# Nanobody variants against Labrys nitrate reductase

The target is a nitrate reductase from Labrys, possibly a single domain of it. The site consists mostly of strands, with hydrophobic side chains bordered by charged ones. All structures and binding effects described here are predicted by computation, and none is measured in the laboratory.

Target sequence: MFGLFRKSSQAERDKAAAIKQMAREILGLGEETTISVSEIQCGDAACPGTETVILVMQPGVKTKAYKVLAPLVEVERAAVEQALAG

Starting nanobody: DVQLVESGGGLVQPGGSLRLSCAASGFTFSRSGMGWFRQAPGKEREFIGAITAIRGTMYYAVSEKGRFTISRDNSKNTLYLQMNSLRPEDTAVYYCAADEDAAEDEFKGEFDYWGQGTLVTVSS

Predicted complex (target, then binder):
């Protein structure tokens, strides 16, 4: 089967949730820490394309961002581990 | 003291539009990156979009699908969020955030300051 069906927005939400869980596990974060995983697109034609950003928001701490230079659906654990390692 | 004060929230019908404002003080707004977040009841805070300080380059979570537009007016130290085609699932507290030390024209996602939020309720 060659590319005729697109994943639904639910599949994208499921992938984002999986990435959140990976980040929480790898970084050893508790439930008080908010993690946001977003596929982000620049609105300026001159900008880089689409990438996946993991935002870690802890109370009283500057938000920390980790970037994966890939669309959300292409992100795998190895890429998450590399992004989180710095 | 740094202050970010959101306004413009309220009750709106599905399909409607609303413009949120975030008035900033106590830091150099024109050199700071700015962002919008929201938190729906029972959910974690989520990123909506951001805008850089100098060029005003905009970044959006793809899930918003062009319904929301971020803008800023550096002469008024004000950040805006224009929301169109509102749906009940857009009901949330909307927060603005600031990255005072952001590199120029670069989205870093590192936010220092947060507003108190403004409630948007989308309901018939």
């Amino acid at each position: 089967m060659f590319g005729l069906f697109r994943k639904s927005s639910q599949a994208e939400r499921d992938k984002a949730a999986a990435i959140k869980q990976m980040a929480r596990e790898i970084l050893g974060l508790g439930e008080e820490t908010t993690i946001s995983v977003s596929e982000i697109q620049c609105g300026d034609a001159a900008c880089p394309g689409t990438e996946t950003v993991i935002l870690v928001m802890q109370p009283g701490v500057k938000t920390k961002a980790y970037k994966v230079l890939a669309p959300l659906v292409e992100v795998e654990r190895a890429a998450v581990e590399q992004a989180l390692a710095g | 003291d740094v202050q970010l004060v959101e306004s413009g929230g309220g009750l709106v019908q599905p399909g409607g539009s609303l413009r949120l404002s975030c008035a900033a003080s106590g830091f150099t707004f024109s050199r700071s990156g700015m962002g919008w977040f929201r938190q729906a009841p029972g959910k974690e805070r989520e990123f909506i979009g951001a805008i850089t300080a100098i060029r005003g380059t905009m970044y959006y979570a793809v899930s918003e699908k062009g319904r929301f537009t971020i803008s800023r007016d550096n002469s008024k130290n004000t950040l805006y969020l224009q929301m169109n085609s509102l749906r009940p699932e857009d009901t949330a507290v909307y927060y603005c955030a600031a990255d005072e030390d952001a590199a120029e024209d670069e989205f870093k996602g590192e936010f220092d300051y947060w507003g108190q939020g403004t409630l948007v309720t989308v309901s018939s």

Numbering is sequential along each chain. The binder's CDR2 lies near target Ile40 to Asp44, its CDR3 reaches target Lys62 to Lys67, and its framework covers target Leu55 and Met57. Each mutant is made from the best design so far and compared with it.

## Met58Thr and Phe111Tyr

This mutant has threonine in place of Met58 in CDR2 and tyrosine in place of Phe111 in CDR3. The old residues form backbone hydrogen bonds with target Gly43 and Thr63, respectively. Predicted affinity increases, and both edits are kept.

Both bonds persist, Tyr111 also packs against target Thr63, and binder Lys65 and Phe107 gain contacts with target Gln41 and Lys67, respectively. The added contact may explain the gain, but neither edit can be credited alone.

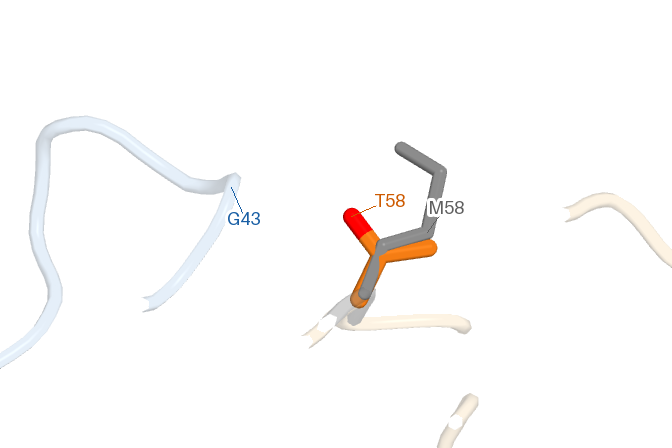
Threonine (orange) in place of Met58 (gray), with target Gly43 (blue). Throughout, dashed lines are the polar contacts of just the one model drawn; the text counts only contacts that most of the models share.

## Tyr59Asn and Phe107Leu

Asparagine goes in place of CDR2's Tyr59, which touches target Cys42, and leucine in place of CDR3's Phe107, which rests on target Ile40, Val53 and Lys67. The pair is a large predicted loss for binding and is dropped.

No reliable bound structure emerges. Removing both rings probably costs too much hydrophobic packing.

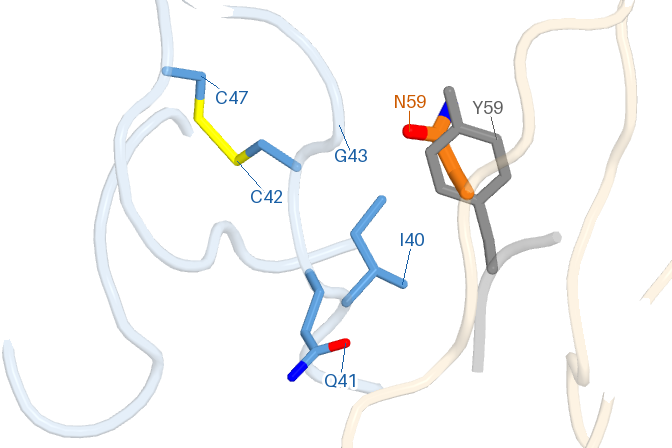
Asparagine in place of Tyr59, with target Ile40 to Gly43.

## Gly109Ala and Glu110Arg

CDR3 takes alanine in place of Gly109, which grazes the target, and arginine in place of Glu110, which lies along target Thr63 to Ala65 and salt-bridges Lys64. The mutant is predicted to be a much weaker binder and is set aside.

Both new residues make only glancing contact, and binder Asp99 loses its salt bridge to target Lys62. A positive charge probably suits this lysine-rich stretch poorly, though alanine may also constrain the loop.

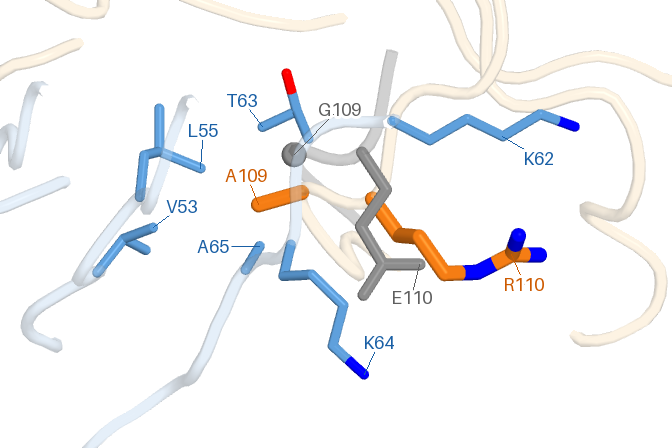
Arginine in place of Glu110 and alanine in place of Gly109, with target Leu55 and Lys62 to Ala65.

## Lys108Met and Tyr111Asn

Methionine goes in place of Lys108, a CDR3 residue near the like-charged target Lys62, and asparagine in place of Tyr111, which contacts target Thr63. The mutant loses much predicted affinity and is discarded.

Met108 finds no steady partner. Asn111 still touches target Thr63 but loses the backbone bond, and binder Asp99's salt bridge disappears. These losses may outweigh any relief of repulsion.

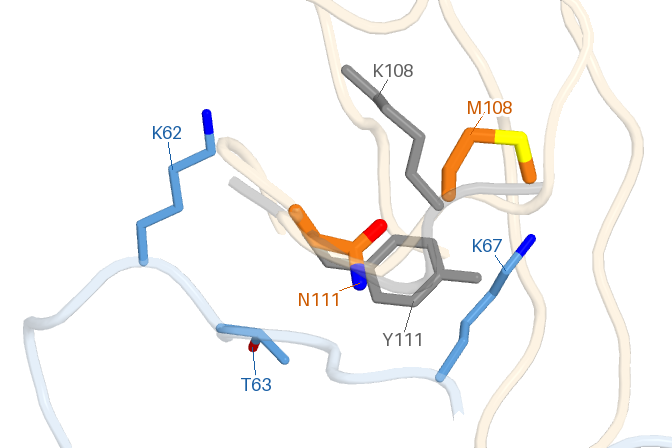
Asparagine in place of Tyr111 and methionine in place of Lys108, with target Lys62, Thr63 and Lys67.

## Phe107Trp and Tyr111Phe

Tryptophan goes in place of Phe107, which covers target Ile40, Val53 and Lys67, and phenylalanine in place of Tyr111, which leans on target Thr63. Together they are a predicted setback for binding, and neither is kept.

Trp107 preserves the old contacts, but Phe111 retains only its backbone bond, and binder Lys65 leaves target Gln41. Either the bulkier ring or the missing hydroxyl could be responsible.

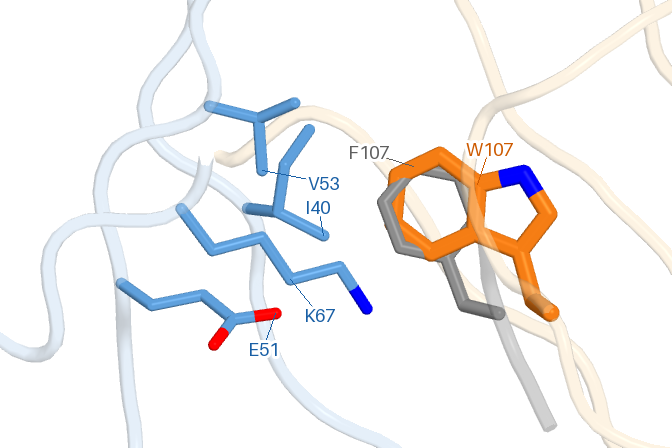
Tryptophan in place of Phe107, with target Ile40, Glu51, Val53 and Lys67.

## Phe107Tyr and Tyr111Phe

The same contacts are at stake with tyrosine in place of Phe107 and phenylalanine in place of Tyr111. The modelled interface is much less stable, so the best design so far stands.

Tyr107 packs against target Ile40 alone, though its hydrogen bond to target Lys67 survives. The previous mutant shares Phe111, so tyrosine appears less suitable than tryptophan at 107, perhaps because its hydroxyl is costly to bury.

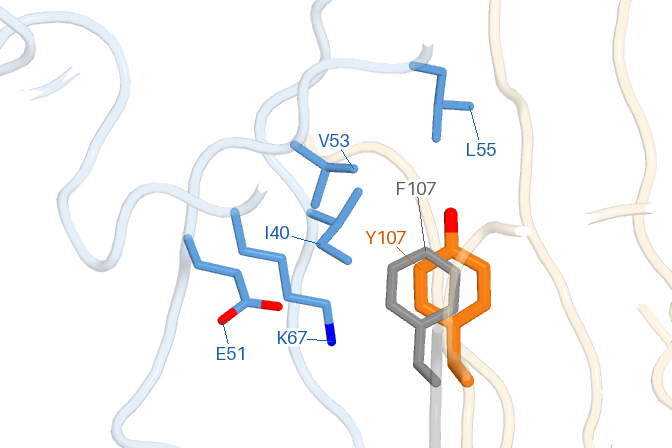
Tyrosine in place of Phe107, with target Ile40, Val53, Leu55 and Lys67.

## Thr57Arg and Ala103Asp

Arginine goes in place of CDR2's Thr57, which brushes target Cys42 and Asp44, and aspartate in place of CDR3's Ala103, which has no steady partner. Predicted affinity rises, and both edits carry forward.

Neither new residue holds a steady target contact, so the contacts do not explain the gain.

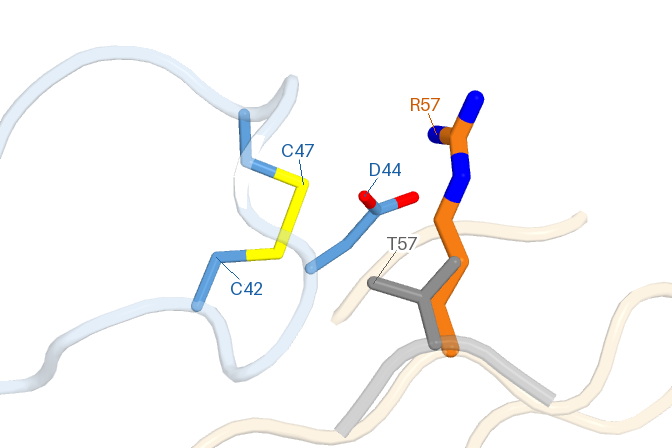
Arginine in place of Thr57, with target Cys42, Asp44 and Cys47.

## Tyr59Ala and Asp99Asn

This mutant has alanine in place of Tyr59, which rests on target Ile40 and Cys42, and asparagine in place of CDR3's Asp99, which salt-bridges target Lys62. The edits are a large loss for predicted binding and are dropped.

The binder shifts, Ala59 reaches only target Ile40, and both the salt bridge and binder Thr58's backbone bond vanish. Two separate anchors are probably weakened at once.

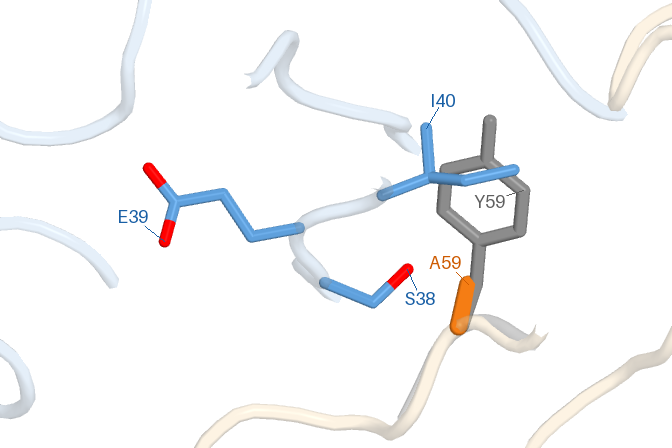
Alanine in place of Tyr59, with the old binder laid onto the new pose beside target Ser38, Glu39 and Ile40.

## Tyr59Trp and Asp101Gly

Tryptophan goes in place of Tyr59, which touches target Ile40 and Cys42, and glycine in place of CDR3's Asp101, which salt-bridges target Lys62. The mutant is predicted to be a stronger binder and becomes the best design so far.

Trp59 spans target Ile40, Gln41 and Cys42, while Gly101 makes no lasting contact. The broader ring plausibly covers the strand better, although the edits are not tested separately.

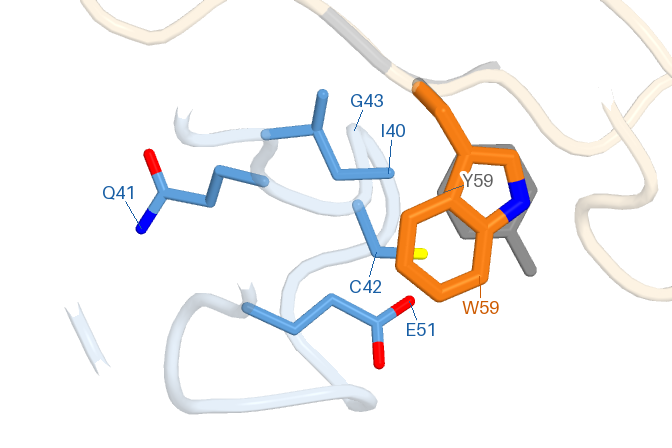
Tryptophan in place of Tyr59, with target Ile40 to Gly43 and Glu51.

## Gly101Asp and Glu106Asp

CDR3 takes aspartate in place of both Gly101 and Glu106, neither of which steadily touches the target. The mutant roughly keeps its predicted affinity and is not adopted.

Asp101 does not regain its salt bridge, and Asp106 only grazes target Lys67. Both positions seem peripheral.

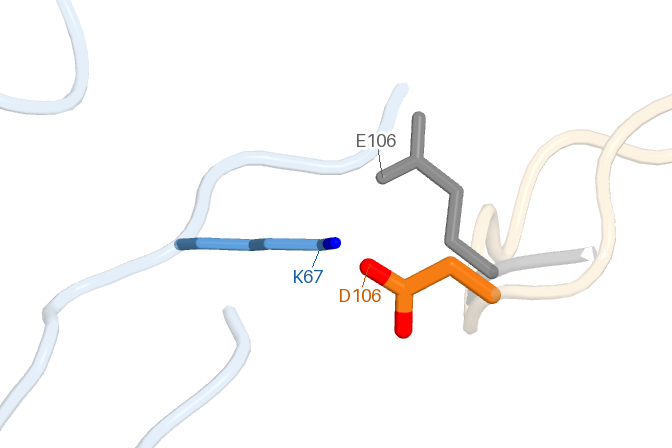
Aspartate in place of Glu106, with target Lys67.

## Trp59Ile and Asp112Glu

Isoleucine goes in place of Trp59, which covers target Ile40 to Cys42, and glutamate in place of CDR3's Asp112, which salt-bridges target Lys62. The pair is a setback for predicted binding and is not kept.

Ile59 touches only target Ile40, and binder Thr58 and Tyr60 lose their backbone bonds to the target. Glu112 still meets target Lys62, but without the salt bridge. Reduced coverage and an overlong acid may both contribute.

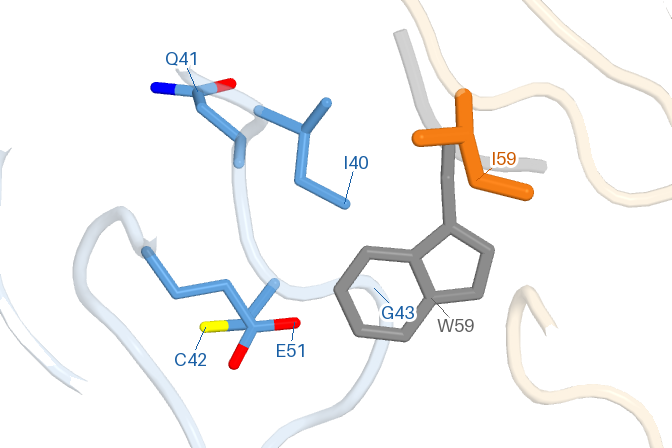
Isoleucine in place of Trp59, with target Ile40 to Gly43 and Glu51.

## Arg57Lys and Lys108Phe

Lysine goes in place of Arg57, which now rests on target Cys42, and phenylalanine in place of Lys108, near target Lys62. The computed interface is far less stable, and the mutant is discarded.

Lys57 merely brushes target Asp44. Phe108 packs against target Lys67, which loses its hydrogen bond to binder Phe107. The new ring may disturb CDR3, though losing arginine could also matter.

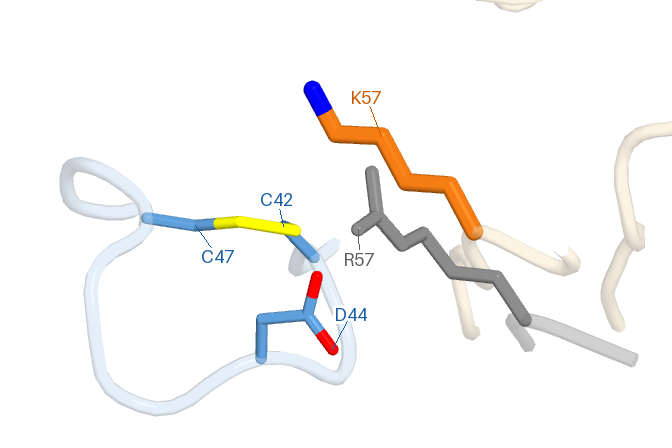
Lysine in place of Arg57, with target Cys42, Asp44 and Cys47.

## Phe107Gln and Tyr111Asn

This mutant has glutamine in place of Phe107, which covers target Ile40 and Val53, and asparagine in place of Tyr111, which contacts target Thr63. Predicted affinity falls sharply, and neither edit stays.

The binder cannot be placed reliably. Polar amides are probably poor substitutes for the rings' packing surfaces.

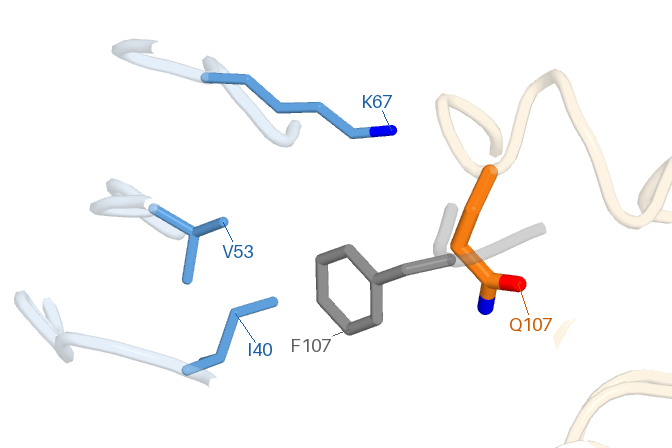
Glutamine in place of Phe107, laid onto the earlier design's pose, with target Ile40, Val53 and Lys67.

## Glu110His and Asp112Trp

Histidine goes in place of Glu110, which lies along target Lys62 to Ala65, and tryptophan in place of Asp112, which pairs with target Lys62. The edits are a large predicted loss for binding and are dropped.

Both new rings touch the target, but the hydrogen bond to target Ala65 and Asp112's salt bridge are gone. Bulk apparently cannot replace negative charge beside these lysines.

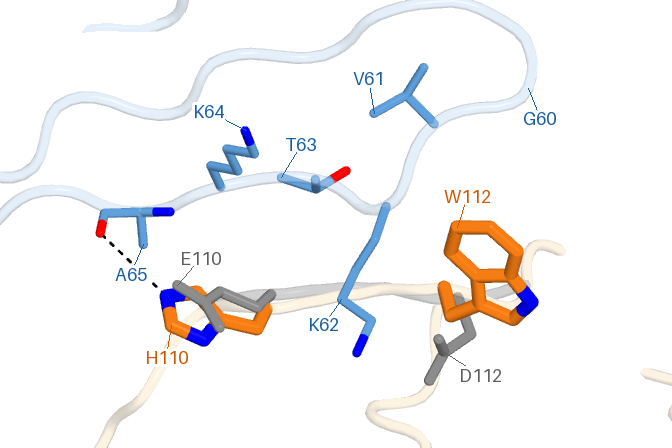
Histidine in place of Glu110 and tryptophan in place of Asp112, with target Gly60 to Ala65.

## Thr58Ser and Tyr111Leu

Serine goes in place of Thr58, backbone-bonded to target Gly43, and leucine in place of Tyr111, which bonds to and leans on target Thr63. The mutant is predicted to be a weaker binder and is set aside.

Those contacts survive, but binder Phe37 and Phe47 lose packing on target Met57 and Leu55, respectively. Despite new contacts elsewhere, the framework may be seated less well.

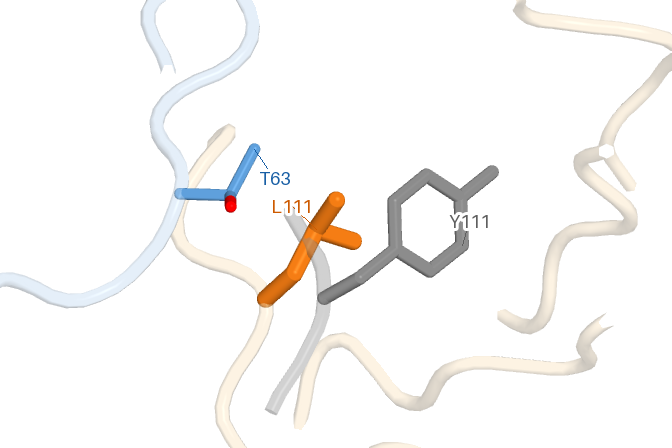
Leucine in place of Tyr111, with target Thr63.

## Phe107Asp and Glu110Trp

Aspartate goes in place of Phe107, which rests on target Ile40 and Val53, and tryptophan in place of Glu110, which contacts target Lys62 to Ala65. The mutant loses much predicted affinity and is not kept.

No dependable pose is found. Likely causes are a charge facing hydrophobic residues and the loss of an acid beside the target's lysines.

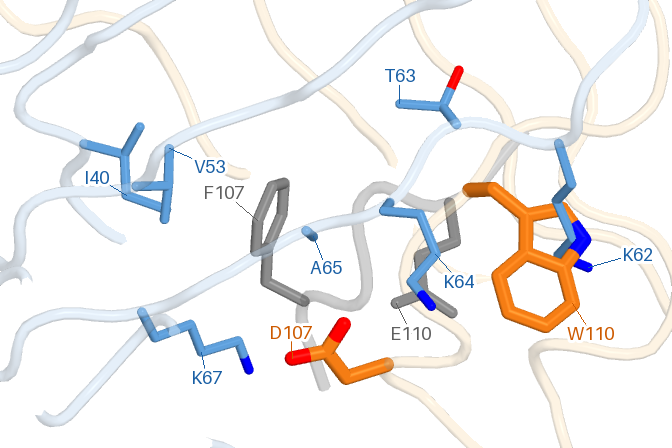
Tryptophan in place of Glu110 and aspartate in place of Phe107, laid onto the earlier design's pose, with target Ile40, Val53 and Lys62 to Ala65.

## The best design and what the target wants

The best design overall carries Arg57, Thr58, Trp59, Gly101, Asp103 and Tyr111. It is predicted to bind far better than the start, with a confidently modelled interface.

Final sequence: DVQLVESGGGLVQPGGSLRLSCAASGFTFSRSGMGWFRQAPGKEREFIGAITAIRGRTWYAVSEKGRFTISRDNSKNTLYLQMNSLRPEDTAVYYCAADEGADEDEFKGEYDYWGQGTLVTVSS

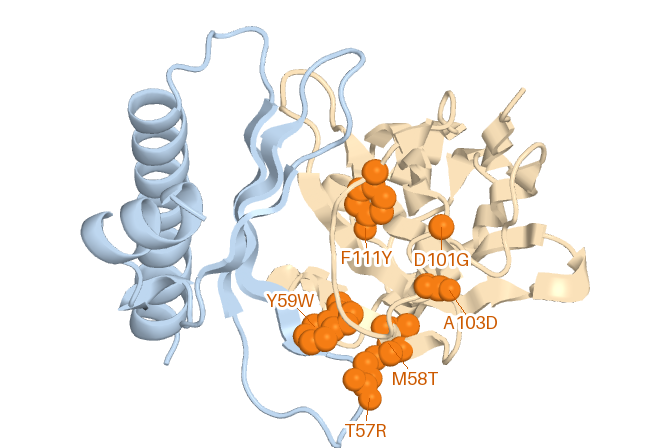
The final complex, with the target pale blue, the binder pale orange and side chains that differ from the start as orange spheres.

The predictions favor three aromatic residues in the binder's loops: tryptophan at 59 over target Ile40 to Cys42, phenylalanine at 107 on target Ile40 and Val53, and tyrosine at 111 against target Thr63. They also favor keeping the acids Asp99, Glu110 and Asp112 near target Lys62 and Lys64.

Backbone bonds from binder Thr58, Tyr60 and Val62 hold the target's Glu39 to Gly43 stretch, while framework Phe37, Phe47 and Trp114 cover target Leu55 and Met57. The framework is never edited, so its role rests on modelled contacts alone.

The predictions disfavor smaller, non-aromatic residues at 59, 107 and 111, tyrosine or tryptophan at 107, and removal of those three acids. Both mutants with a hydrophobic residue in place of Lys108 also fare poorly, despite that lysine's like-charged neighbor. Because the edits come in pairs, these preferences are firmest where several mutants agree.